The target is a DUF3768 domain-containing protein from a Pelagibius species.

Target sequence (residues written without a prefix): MTTTAQTDCGESGTNGATEAMRRVSIIGKQNDRYRSTLNGDAEIKGKIVTTPGIRENGPDFLMAALRAVRDFKEFSSDNDPYNEHEFGSVEVMGIKIFWKIDIYDAAYQYGSSKPADPSQSRRVLTLMLPIEY

Starting antibody Fv (heavy chain H: and light chain L:, each numbered sequentially): VH: EVQLQESGPSLVKPSQTLSLTCSVTGDSVTRNGWSWIRKFPGNKLEYMGYIAVDGETAYHPSLKSRISITRDTSKNQHYLQLSSVTTEDTATYYCANNPPDYWGEGTLVTVSA VL: DIVLTQSPATLSVTPGDSVSLSCRASQSVGSLLHWYQQKSHESPRLLIKYADERMSGIPSRFSGSGSGTDFTLSINSVETEDFGMYFCQQISGNLATFGGGTKLEIK

Computed backbone of the complex, before any changes:
């Protein structure tokens, strides 16, 4: 599952479109691995960050939020048009939260130039309240 | 880099609907939440409501029956509609991101017969 | 509903004075409180987020403190450019609310 990807996305039925769809599938699967293991994957490295709004709802809420994000499956073309599985919305204990994954270079300074290459990429999963984003 | 600009009428008659546009540059309207805030003549701020990244809205309870915040992704704009206005709605209206750290310049709307 | 009470309503000072502006919440908001400045004829500006996190570009003479229900914005050695309105805002509830503001004016 270690394929260098280009960010040229297209739907045309050509070899270029097939390769773009394959690269998108790789990134989405890597994002799923990263999220579903809560940064526990040996290859897909990153951080998990929570906003004050998430933390100040208490430890029970934080744990429920992490479980809900880990288990999230509700992707659609409306909320996930590029099929990269990088954002979602879920209700936790009656409170809506957002989560997102951003893919950075290994220094966490700029966006990754090769997001499908785990050696050059670091993910940041952020949990937040809608009013914080 | 994010820039916000309010536009719309400066004078609205009582009972009409106030309609304002916020044009966003330097960010996509769907990649952030967006707020509307107004400042009354006595230097009081009111957070009117916001539209979240997922398109859902939250409104100040006193405005809930009269307010609508929407967005148009093709124009990179979001909108405020406030129906059945009275002179009490005279204020400077601002759009901002969510949480508000980038604000538009504000537009004064006077409600007068 | 979370009500924010700012005091004093008006604070008259001479440049060089150090001042503290109070914001009190009707129930705990934890650290979920922001401070804004609005100078005459300008849009509001976010100074401090989450009670004590100064925004980039805000002078170090501004600082925030407090948690729960009692919050303070401190301005050490007020400068002439600091006069204007100061607002607190909570984001702990279902919808954000602002305090009534404190006017900082020249004595």
């Amino acid at each position: 599952m270690t394929t260098t990807a280009q960010t040229d996305c297209g739907e045309s039925g050509t070899n270029g479109a097939t390769e773009a769809m394959r690269r998108v599938s790789i990134i989405g699967k890597q994002n799923d691995r990263y999220r579903s293991t809560l940064n526990g994957d040996a290859e897909i490295k990153g951080k998990i960050v929570t906003t004050p709004g998430i933390r100040e709802n208490g430890p029970d809420f934080l744990m429920a939020a992490l479980r809900a994000v880990r288990d999230f499956k509700e992707f659609s073309s409306d909320n996930d048009p590029y099929n990269e599985h990088e954002f979602g919305s879920v209700e936790v204990m009656g409170i809506k939260i957002f989560w997102k994954i951003d893919i950075y270079d290994a220094a966490y300074q700029y966006g990754s130039s090769k997001p499908a290459d785990p050696s050059q990429s670091r993910r940041v999963l952020t949990l937040m309240l809608p009013i914080e984003y | 880099e994010v820039q916000l600009q309010e536009s719309g009428p400066s004078l609205v008659k009582p009972s009409q609907t106030l309609s304002l546009t916020c044009s966003v540059t330097g960010d996509s309207v769907t990649r952030n939440g967006w707020s509307w805030i107004r400042k009354f003549p006595g230097n009081k701020l009111e957070y009117m409501g916001y539209i979240a990244v997922d398109g859902e809205t939250a409104y100040h309870p006193s405005l809930k029956s009269r307010i609508s915040i929407t967005r148009d992704t093709s124009k990179n704009q979001h909108y405020l509609q406030l129906s059945s206005v009275t002179t009490e709605d005279t204020a400077t209206y601002y759009c901002a991101n969510n949480p508000p750290d980038y604000w538009g310049e504000g537009t004064l709307v006077t409600v007068s017969a | 509903d979370i009500v924010l009470t700012q005091s004093p309503a008006t604070l008259s000072v001479t440049p060089g004075d150090s001042v503290s502006l109070s914001c009190r919440a009707s129930q705990s908001v934890g650290s979920l409180l922001h401070w804004y400045q609005q100078k005459s004829h300008e849009s509001p500006r976010l100074l401090i987020k989450y009670a004590d996190e100064r925004m980039s570009g805000i002078p170090s003479r501004f600082s925030g403190s407090g948690s729960g229900t009692d919050f303070t914005l401190s301005i050490n050695s007020v400068e002439t450019e600091d006069f204007g309105m100061y607002f607190c805002q909570q984001i702990s509830g279902n919808l954000a609310t602002f305090g009534g503001g404190t006017k900082l004016e020249i004595k």

All structures and binding outcomes here are predictions from modeled complexes, not measurements.

Is a gain, a loss or no change predicted from H:T30R with H:V53R?

A large gain. In CDR-H1, H:T30 has no stable contact, whereas arginine lies against target P81 and Y82 and forms a salt bridge with E86. In CDR-H2, H:V53 rests on F87, F98 and Y133; arginine keeps F87 and also pairs with E86. Matching this acidic site probably outweighs the lost backbone hydrogen bonds from H:R31 and H:G33 to Y133, though neither mutation is isolated here. This design becomes the current lead.

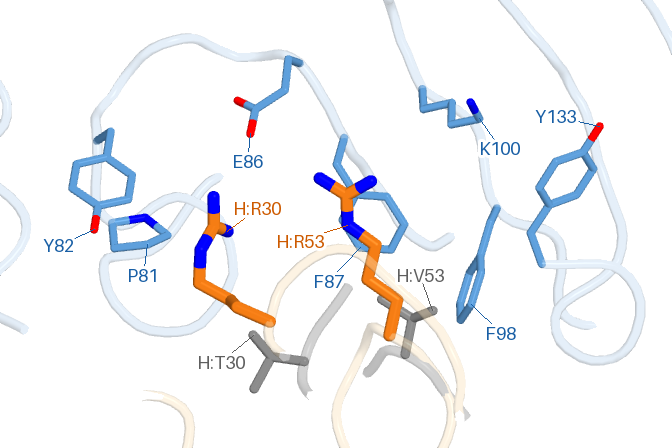
H:T30R and H:V53R near target P81, Y82, E86 and F87, with old side chains gray, new ones orange and target residues blue. These views use one predicted model apiece and draw its polar contacts as dashes; some don't hold up in repeat predictions, and the text doesn't count them.

Does L:L32Q leave predicted binding increased, decreased or unchanged?

About unchanged. The CDR-L1 leucine sits against target helix residues P52, G53 and E56, while glutamine only grazes these and E132. New hydrogen bonds from H:R31 and H:N98 to Y133 may offset the looser fit. The current lead keeps leucine.

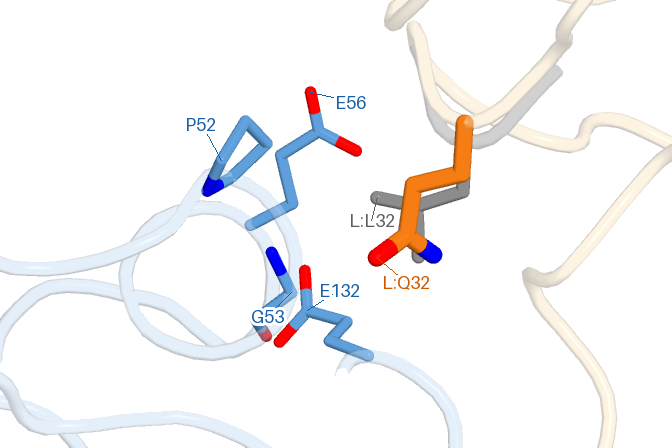
L:L32Q beside target P52, G53, E56 and E132.

Does L:I91V weaken or strengthen the modeled grip on the target?

Neither, the modeled grip is essentially the same. Isoleucine in CDR-L3 leans on target I131, which the shorter valine hardly reaches, so a little lost packing seems tolerable here. The mutation is not kept.

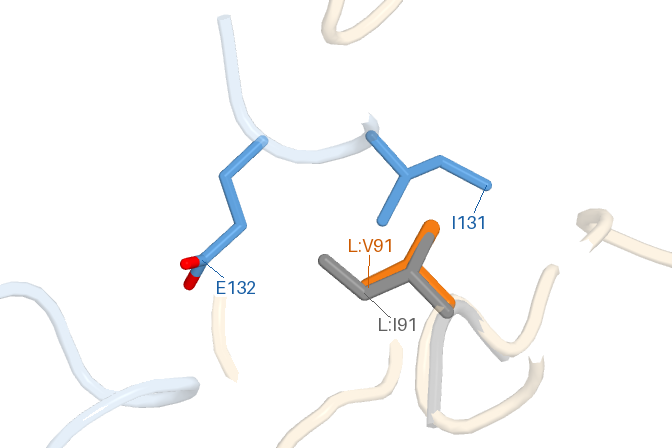
L:I91V beside target I131 and E132.

Is the target expected to be bound less tightly after H:R53P?

Yes, far less tightly in the prediction. Proline covers F87, F98 and Y133, as the original valine does, but cannot form arginine's salt bridge with E86. H:R30 also loses E86, although H:R31 picks it up. Nonpolar contact alone appears a poor substitute for positive charge here, and the current lead keeps H:R53.

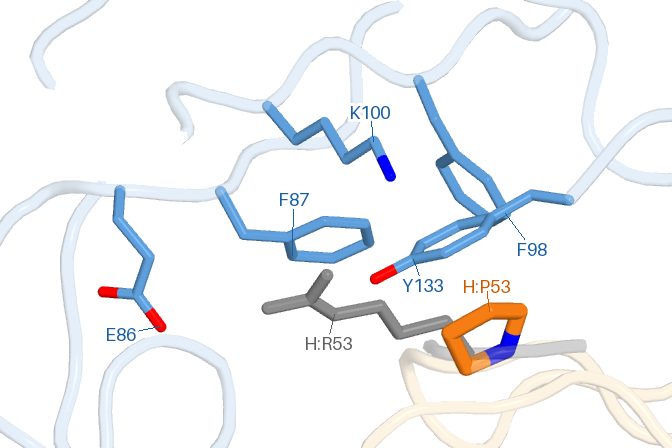
H:R53P among target E86, F87, F98 and Y133.

If a design differs from the current lead only by L:L32V and L:N94R, how does its predicted affinity compare?

It is lower. Valine retains P52 but gives up leucine's contacts with G53 and E56. In CDR-L3, position L:94 only brushes I131 with either side chain. Reduced coverage of the target helix may contribute, but the two effects cannot be separated. Neither mutation is kept.

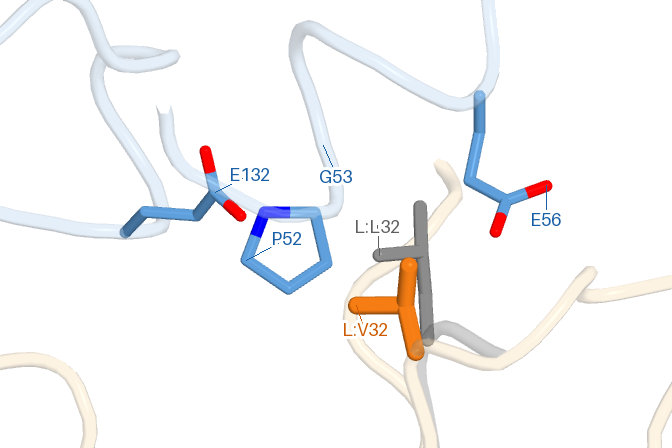
L:L32V beside target P52, G53 and E56.

Gain, loss or no change in predicted binding from H:P100R?

A gain. This CDR-H3 proline makes no lasting contact, and arginine only skims I131, so direct contact explains little. Elsewhere, H:R31 gains a salt bridge with E86 and H:N98 a hydrogen bond to the Y133 backbone. Replacing a rigid proline may let the loop settle more favorably. H:P100R joins the current lead.

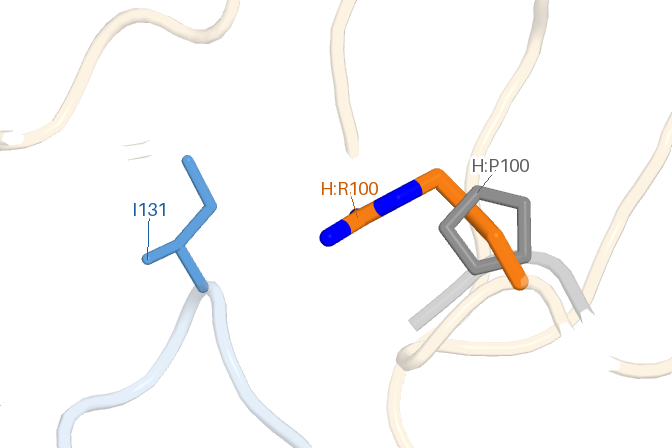
H:P100R near target I131.

How is the predicted effect of H:R30M with H:R100T on binding classified: increased, decreased or unchanged?

Greatly decreased. Methionine loses the contacts of H:R30 with P81 and Y82, and threonine loses the faint touch on I131. The hydrogen bond from H:N98 to Y133 also goes, while H:G33 gains one to that residue. Removing two positive charges near an acidic surface is a plausible cause, with each mutation's share unknown. Both arginines stay.

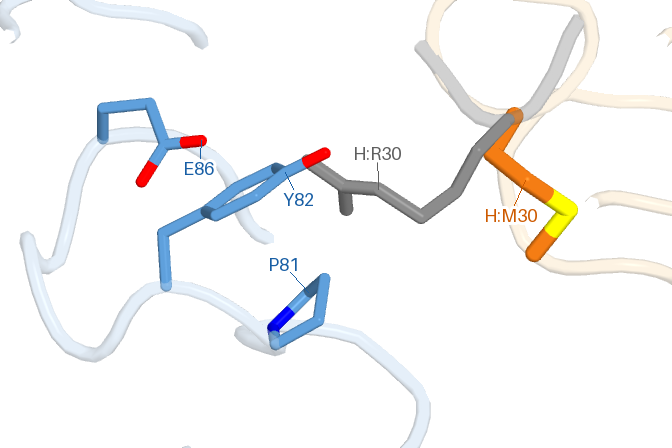
H:R30M near target P81, Y82 and E86.

Do H:P99T and H:D101I together weaken or strengthen the computed grip?

They strengthen it. In CDR-H3, H:P99 lightly touches E132, and threonine adds an equally faint contact with Y133. Position H:101 has no stable contact before or after. These contacts do not explain the result, though a freer loop or less negative charge might. Both mutations enter the current lead.

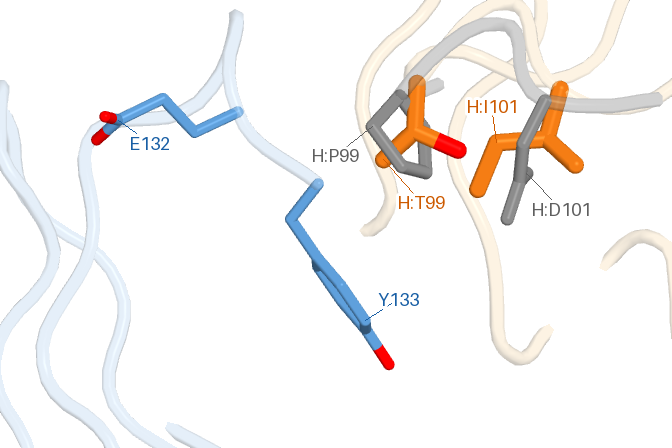
H:P99T and H:D101I near target E132 and Y133.

Will the target be bound less tightly after L:S31G and L:A96D?

Yes, it is predicted to be bound much less tightly. L:S31 in CDR-L1 hydrogen-bonds to target E56 through both backbone and side chain, and glycine keeps only the backbone bond. In CDR-L3, alanine scarcely meets I131, whereas aspartate presses a charge against that nonpolar side chain. Either change could be costly, and the contacts of H:R30 with Y82 and H:Y50 with P130 also disappear. The current lead stands.

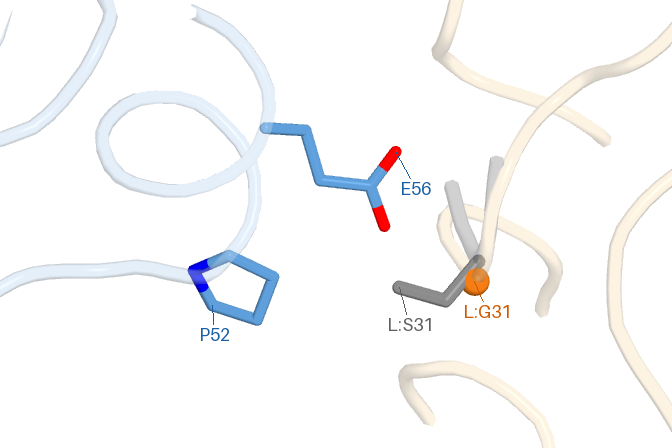
L:S31G beside target P52 and E56.

How would the predicted affinity of a version carrying H:N98T and L:S31D compare with the current lead's?

It would be lower. H:N98 in CDR-H3 hydrogen-bonds to the backbones of P130 and Y133 and rests against Y133; threonine keeps only the bond to Y133. Aspartate at L:31 replaces serine's hydrogen bonds with a negative charge close to target E56. Lost bonding and repulsion may both contribute, and neither mutation is kept.

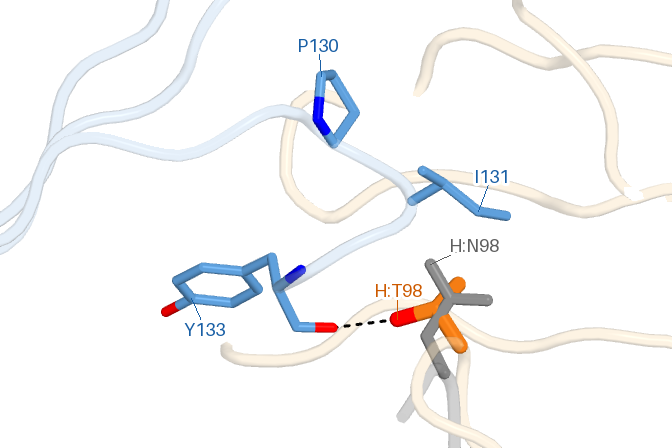
H:N98T beside target P130, I131 and Y133.

Does the prediction show a gain, a loss or no change from L:L32F?

A loss. Phenylalanine meets P52, G53 and E56 just as leucine does, but L:S31 loses its backbone hydrogen bond to E56, and both H:Y47 and L:I91 come away from I131. The bulkier ring may push neighboring contacts out of place. Leucine stays.

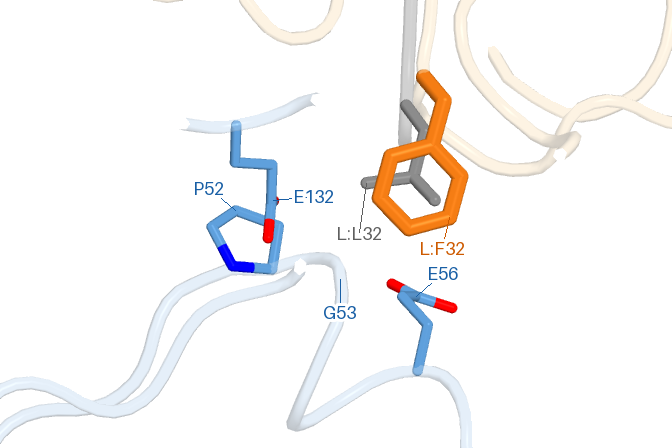
L:L32F beside target P52, G53 and E56.

Is modeled binding increased, decreased or unchanged by H:N98S?

Decreased. Serine holds the hydrogen bond to the Y133 backbone but loses the one to P130, along with the packing against Y133. H:Y50 also leaves P130, while H:T99 settles onto E132 and Y133. As with threonine, a short hydroxyl side chain seems unable to span the site as asparagine's amide does. The current lead is unchanged.

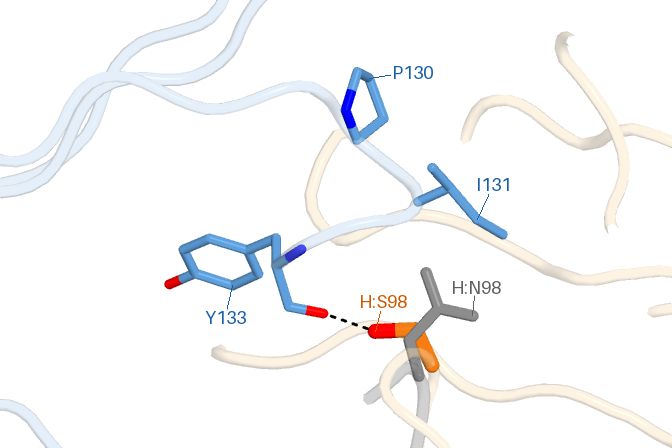
H:N98S beside target P130, I131 and Y133.

Would H:R53P with H:D54N weaken or strengthen the predicted grip?

The pair weakens it. Proline still lies against F87 and Y133 but loses the salt bridge to E86 and the hydrogen bond to Y133. Next door in CDR-H2, H:D54 pairs with K96, hydrogen-bonds to S89 and contacts F98, whereas asparagine shifts to N79 and F87. New links from H:R30 to E86 and H:E56 to S89 apparently do not make up the difference. Neither mutation is kept.

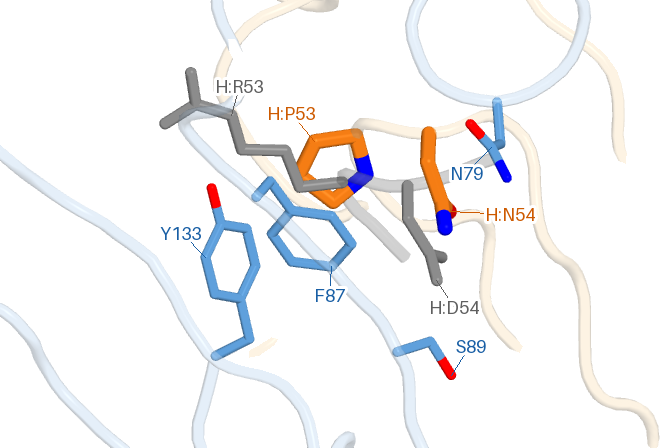
H:R53P and H:D54N near target N79, F87, S89 and Y133, with the old binder laid onto the new pose.

Is a looser hold on the target predicted after H:R53N and H:N98I?

Yes, a far looser one. Asparagine at H:53 keeps contact with F87 and Y133 but lacks arginine's salt bridge and hydrogen bond. Isoleucine fits against P130, I131 and Y133, yet its side chain cannot bond to their backbone. H:D54 also cedes its K96 salt bridge to H:E56. Together, these changes suggest that packing does not replace the polar links. The current lead stands.

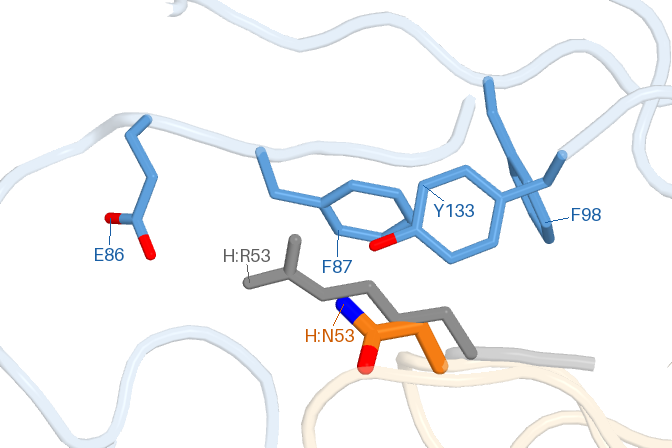
H:R53N among target E86, F87, F98 and Y133.

With H:N98D as its only difference from the current lead, how does a design's expected affinity compare?

It is much lower. Aspartate is about the size of asparagine but cannot donate side-chain hydrogen bonds. The bonds to the P130 and Y133 backbone vanish, leaving only glancing contact with these residues and I131, and H:R30 loses Y82. A negative charge is probably also unwelcome near backbone carbonyls and the acidic end of the target chain. Asparagine stays.

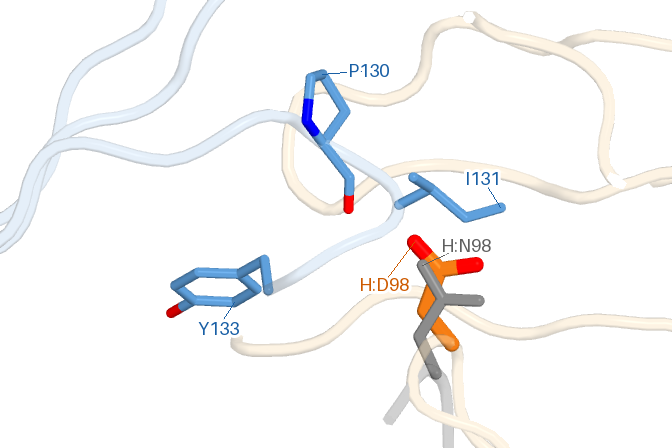
H:N98D beside target P130, I131 and Y133.

Which design comes out best overall?

The one carrying H:T30R, H:V53R, H:P99T, H:P100R and H:D101I, with the light chain unchanged. It is predicted to bind far better than the starting design, and its interface is modeled with confidence.

Final sequence: VH: EVQLQESGPSLVKPSQTLSLTCSVTGDSVRRNGWSWIRKFPGNKLEYMGYIARDGETAYHPSLKSRISITRDTSKNQHYLQLSSVTTEDTATYYCANNTRIYWGEGTLVTVSA VL: DIVLTQSPATLSVTPGDSVSLSCRASQSVGSLLHWYQQKSHESPRLLIKYADERMSGIPSRFSGSGSGTDFTLSINSVETEDFGMYFCQQISGNLATFGGGTKLEIK

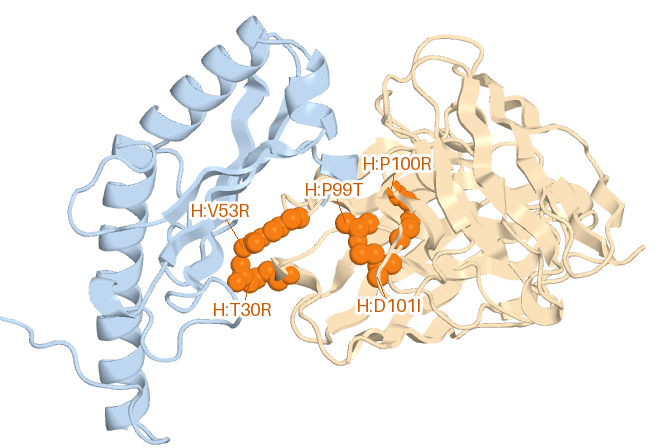
The final complex, with the target pale blue, the binder pale orange and side chains that differ from the start as orange spheres.

What does this target want from a binder?

The predictions favor arginines at H:30, H:31 and H:53 facing acidic E84 and E86, with H:R30 also lying along P81 and Y82, and H:R53 along F87 and Y133. The best design pairs acidic H:D54 with K96 and uses the neutral amide of H:N98 to bridge the P130 and Y133 backbone. Around these, H:Y47, H:Y50 and L:I91 surround I131, L:Y50 hydrogen-bonds to E132, and L:S31 offers a hydroxyl to target E56. Leucine or glutamine suits L:32, and valine is tolerated at L:91. Threonine, arginine and isoleucine at H:99 to H:101 are favored despite little direct contact.

The predictions disfavor removing the charge at H:53, replacing H:N98 (particularly with aspartate) and placing phenylalanine at L:32. Designs that lose H:R30 or put aspartate at L:31 or L:96 also fare worse, though that evidence comes only from paired mutations.